# A minibinder on the surface of arsenate reductase

The surface covered in these trials centered on one helix of a Bacillota arsenate reductase, where exposed leucines lay among acidic and polar side chains, beside an aspartate-bearing loop. A 94-residue minibinder met it with its second and fourth helices. No experiments were involved: all structures and binding effects were computational predictions.

Target sequence: MLKVYCYKKCSTCKKAIKWLDNHSIDYKYYEITEERPQEDLFKLWLQDTEKKATYFFNTSGNLYRTMNLKDKLKELSIEEKAKLLADNGMLIKRPLVIKDDGSVLCGFKEEKYKEFL

Starting binder: GRERLERAYEAFIEVASEYSSILELYALYLYNRVRKEPGEEEAARKFAQYLRSFREKLESGSFPSKEAAVRAFWAFFRQLFRELRRARRRRRRR

Each trial was compared with the parent, the best design up to that point. Replacements always refer to the binder.

## Around the target's Leu44 and Asp48

Introducing R33Y greatly decreased predicted affinity. The binder's Arg33 had packed against the target's Asp48 and formed a salt bridge with it, and the variant had no reliable bound pose. Tyrosine cannot supply that positive charge, a likely reason for the loss.

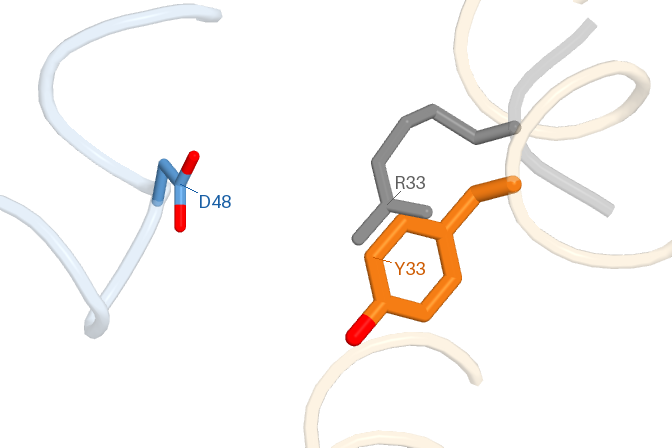
R33Y beside the target's Asp48, with the old side chain gray, the new one orange and target residues blue. In every panel, a dashed line is a polar contact in that particular model; some don't hold up in repeat predictions, and the text doesn't count them.

Modelled binding after K36V/F77Y/F81I/R85M was sharply reduced. In the parent, Lys36 paired with the target's Asp101, the phenylalanines together covered Leu44, Gln47 and Asp48, and Arg85 hydrogen-bonded to the Gln47 backbone. The variant could not be placed with confidence, and no single replacement could be blamed.

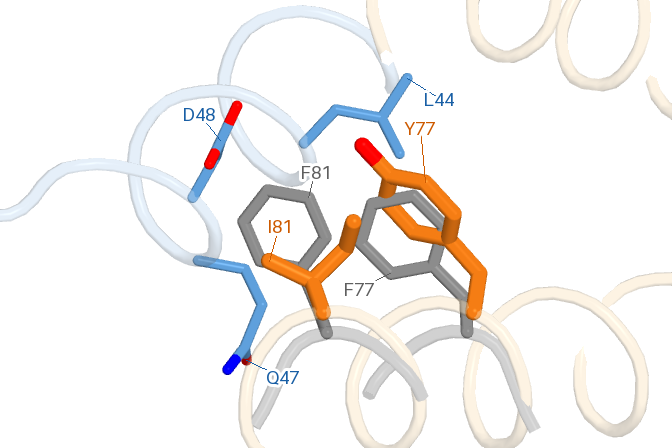
F77Y and F81I near the target's Leu44, Gln47 and Asp48, overlaid on the parent's pose.

With Y29F, predicted binding was far worse than the parent's. The binder's Tyr29 had lain against the target's Leu44, Trp45, Asp48 and Gly102, hydrogen-bonding to Asp48. Phenylalanine keeps the ring but lacks the hydroxyl. Its failure to yield a dependable pose suggested that the hydrogen bond mattered.

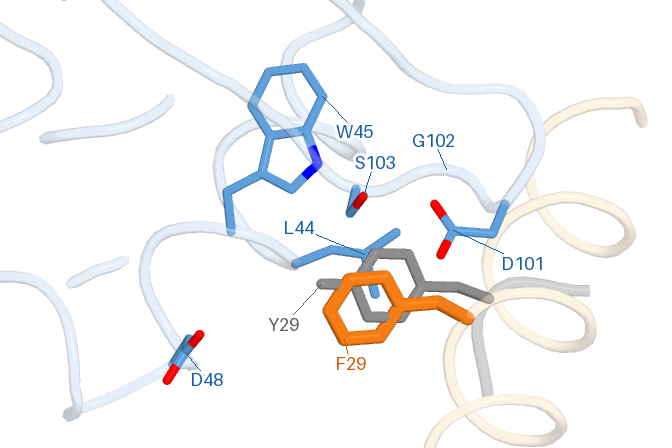
Y29F among the target's Leu44, Trp45, Asp48 and Gly102.

L25I/K36R/A75E/F81R was predicted to make the binder stick much less tightly. Binder Leu25 had rested on the target's Leu41 and Leu44, Lys36 on Asp101, and Phe81 on Gln47 and Asp48, while Ala75 had no lasting contact. Without a credible pose, the cause remained unresolved.

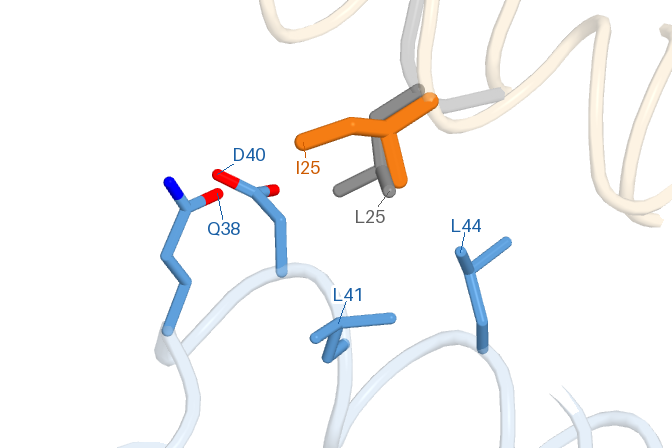
L25I near the target's Leu41 and Leu44, overlaid on the parent's pose.

Calculations for F81Y suggested much poorer binding, with no settled pose. The binder's Phe81 had packed against the target's Gln47 and Asp48, and the added hydroxyl may have been difficult to accommodate there.

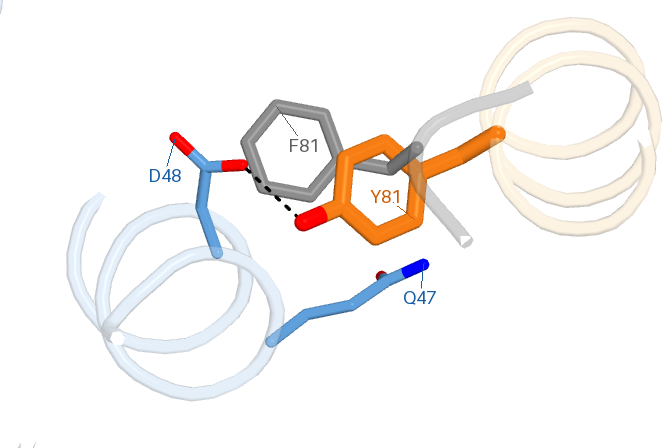
F81Y beside the target's Gln47 and Asp48.

For predicted binding, Y29K was harmful, and the pose was again uncertain. Lysine might complement the target's Asp48, but it lacks the flat ring that had covered Leu44. Taken with Y29F, this suggested that binder position 29 needed both a ring and a hydrogen-bond donor.

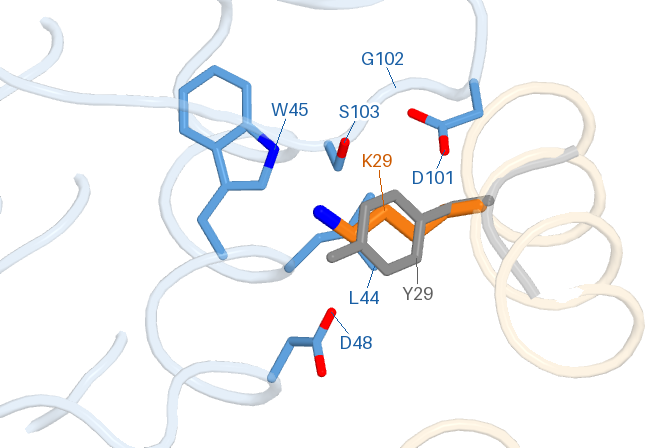
Y29K near the target's Leu44, Trp45 and Asp48, overlaid on the parent's pose.

## The Asp101 loop and the flanks of the helix

Introducing L25I/K36R/S62A/F81L left predicted affinity about unchanged, so the starting design remained the parent. Binder Ile25 only grazed the target's Gln38, Leu41 and Leu44, Arg36 kept the Asp101 salt bridge, and Leu81 touched Asp48 but not Gln47. Position 62 stayed out of contact. Arg85 gained a salt bridge to Asp48 while Arg92 lost one to Glu50, so gains and losses may have balanced.

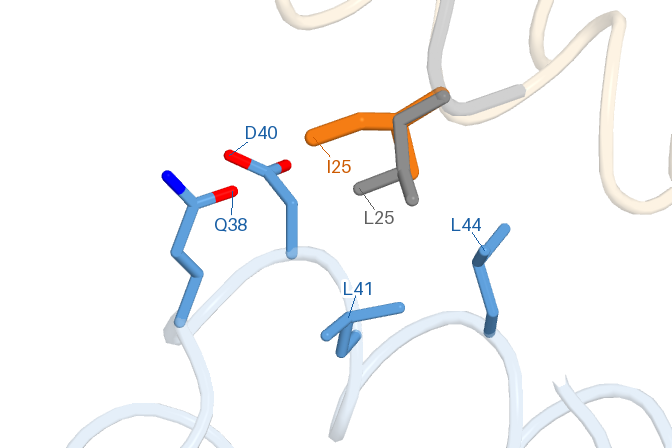
L25I beside the target's Gln38, Leu41 and Leu44.

Computed binding after K36R/R86E improved, and this variant became the parent. Binder Arg36 preserved the salt bridge to the target's Asp101, position 86 made no steady contact before or after, and Tyr26 gained a hydrogen bond to the target's Lys43. These modest changes did not reveal which replacement helped.

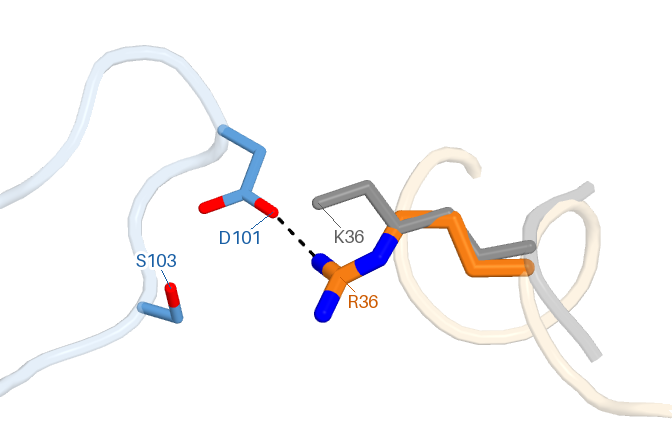
K36R beside the target's Asp101 and Ser103.

With F81M, expected binding was far worse than the new parent's, and no trustworthy pose emerged. The binder's Phe81 had been packing on the target's Asp48. Methionine is also hydrophobic, so side-chain shape or flexibility probably mattered too.

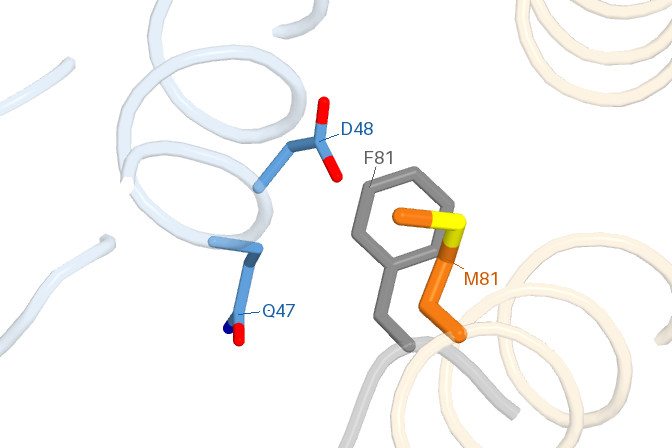
F81M beside the target's Gln47 and Asp48.

S21E/V70I made the binder stick less tightly in the predictions and left its placement uncertain. Neither Ser21 nor Val70 had steadily touched the target, so the contacts offered no explanation.

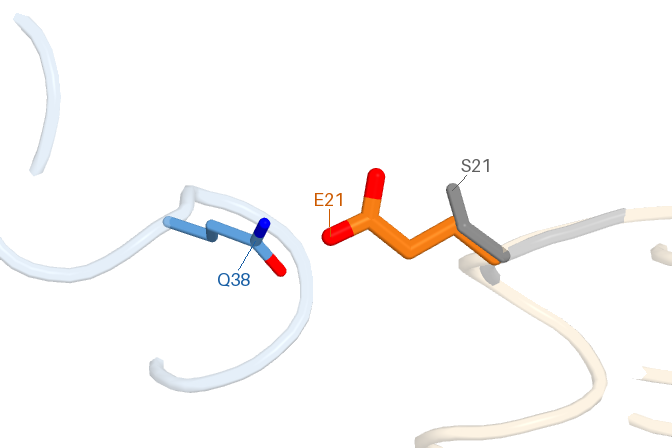
S21E near the target's Gln38, overlaid on the parent's pose.

Modelling S21E/W74Y/R78K/F81L suggested much better binding, and all four replacements were carried forward. Binder Trp74 had covered the target's Lys43, Leu44 and Gln47 and hydrogen-bonded to Glu79. The smaller Tyr74 packed on Lys43 and hydrogen-bonded to Gln47, perhaps suiting this polar edge better. Lys78 and Leu81 maintained contact with Gln47 and Asp48, respectively, while Glu21 brushed Lys3.

The binder's second helix also adjusted: Ile22 reached the target's Gln38, Leu28 reached Asp101, and Tyr26 traded its earlier hydrogen bonds for one to the Asp40 backbone. S21E and F81L had each appeared in combinations that brought no gain, and no replacement could be credited alone.

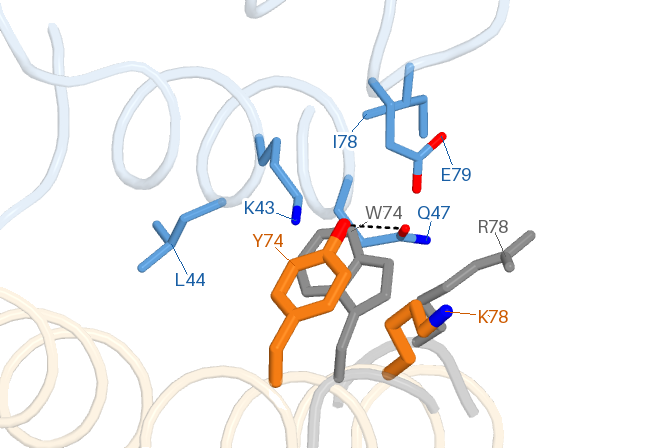
W74Y and R78K among the target's Lys43, Leu44, Gln47 and Glu79.

L28R was detrimental to modelled binding. Like leucine, binder Arg28 packed on the target's Asp101, and it added a hydrogen bond to the Asp100 backbone. However, it formed no salt bridge, and Tyr29 lost contact with Trp45. The new bond may not have repaid the cost of confining a long, charged side chain.

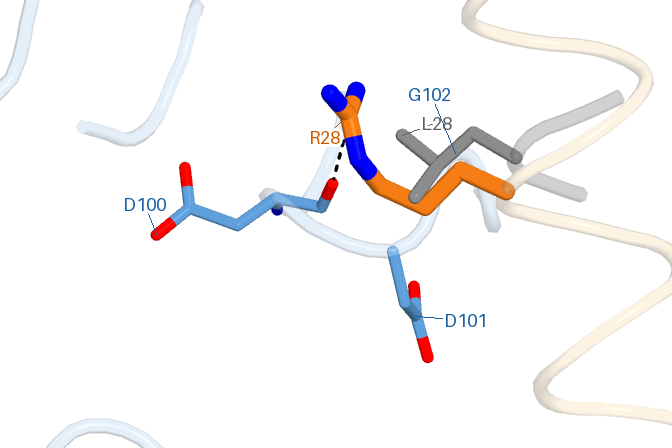
L28R against the target's Asp100, Asp101 and Gly102.

## Along the helix from Gln38 to Asp48

Introducing F77L/R85E decreased predicted affinity. Binder Leu77 kept the target's Leu44 but no longer reached Gln47. Arg85 had bonded to the backbone of Gln47 and Asp48 and formed a salt bridge with Asp48, whereas Glu85 hydrogen-bonded to Thr49 and sat near the like-charged Glu50. Tyr29 and Leu81 also lost packing on Asp48. Both reduced coverage and repulsion were plausible causes.

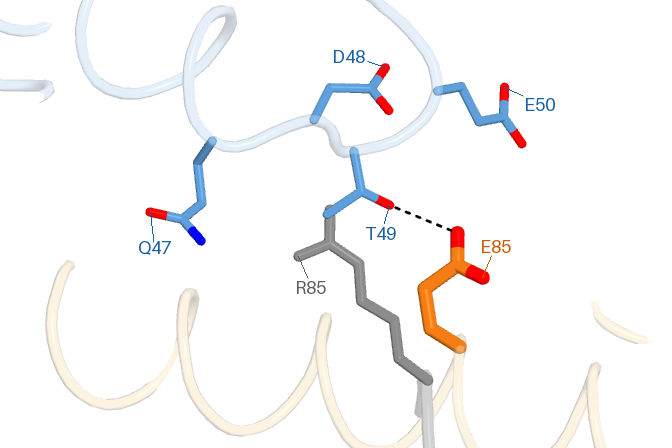
R85E near the target's Gln47, Asp48, Thr49 and Glu50.

Modelled binding after I22V/L25T/N32S/P64R fell steeply. Binder Val22 still touched the target's Gln38, Asp40 and Leu41, and Thr25 still met Leu41. Ser32 only skimmed Asp101, where asparagine had packed, and Arg85 lost its bond to the Asp48 backbone. Position 64 remained out of contact. Smaller side chains may have loosened the fit, although the contacts hardly explained so large a loss.

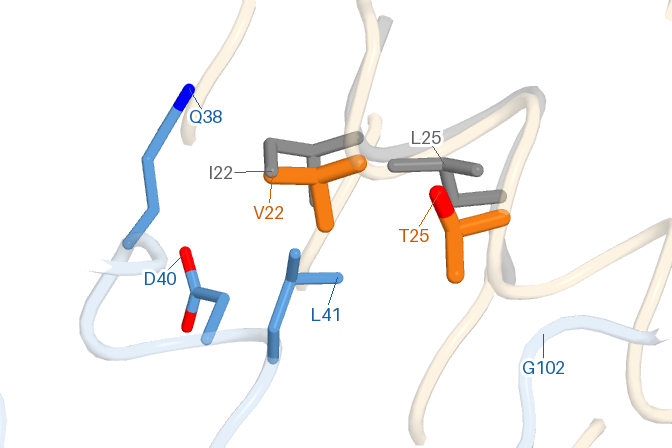
I22V and L25T near the target's Gln38, Asp40 and Leu41.

With Y29H, predicted binding was better than the parent's, and histidine was retained. Binder His29 kept the packing on the target's Leu44 and Asp48 and the hydrogen bond to Asp48, but gave up Trp45, Gly102 and Ser103. Among other shifts, Leu25 moved from Leu41 to Gly102, Val70 met Asp40, and Tyr74 bonded to Glu79. A smaller ring that still donated a hydrogen bond apparently let the helices seat more favorably.

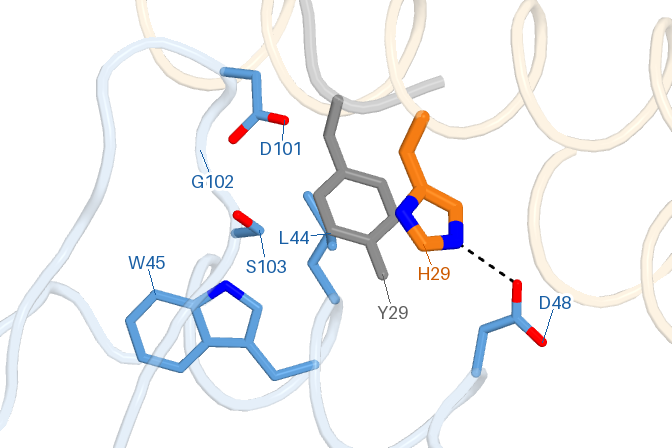
Y29H among the target's Leu44, Trp45, Asp48 and Gly102.

For computed binding, H29Y/E40T was very harmful. Binder Tyr29 regained its broader contacts, but Leu25 left the target's Gly102, and Tyr74 lost its packing on Gln47 and its bond to Glu79. The binder's own position 40 had no steady contact in either form. Reversing the previous gain probably contributed, though the share due to E40T was unknown.

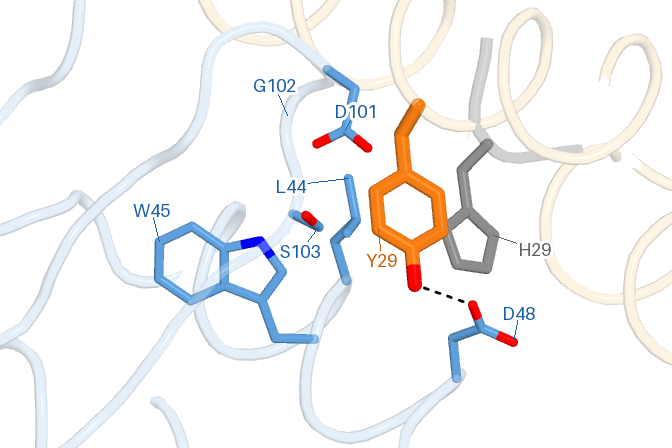
H29Y among the target's Leu44, Trp45, Asp48 and Gly102.

## What the surface asked of a binder

The best design overall carried S21E/Y29H/K36R/W74Y/R78K/F81L/R86E. It was predicted to bind far better than the start, with a confidently modelled interface.

Final binder: GRERLERAYEAFIEVASEYSEILELYALHLYNRVRREPGEEEAARKFAQYLRSFREKLESGSFPSKEAAVRAFYAFFKQLLRELREARRRRRRR

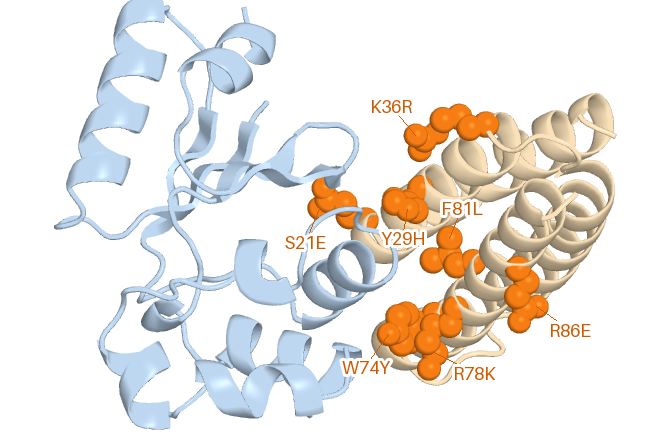
The final complex, with the target pale blue, the binder pale orange and side chains that differ from the start as orange spheres.

The predictions favored surrounding the target's Leu44 and Asp48 with a hydrogen-bonding ring at binder position 29, preferably histidine, and a positive charge at 33. Tyr26 and Phe77 completed the cover over Leu44, while Leu81 and Arg85 held the Gln47 end of the helix. Position 81 was selective, accommodating phenylalanine or, in combination with other replacements, leucine.

At the edges, the favored design placed Tyr74 and Lys78 against the target's Gln47 and Glu79, Glu21 opposite Lys3, and the hydrophobic Ile22, Leu25 and Leu28 against Leu41 and the Asp101 loop. These roles were largely not tested one at a time.

The predictions argued against phenylalanine or lysine at binder position 29, tyrosine at 33, tyrosine or methionine at 81, and arginine at 28. Less certainly, because the replacements came in groups, they discouraged shrinking the side chains at 22, 25, 32 and 77, or placing an acid at 85 beside the target's Glu50.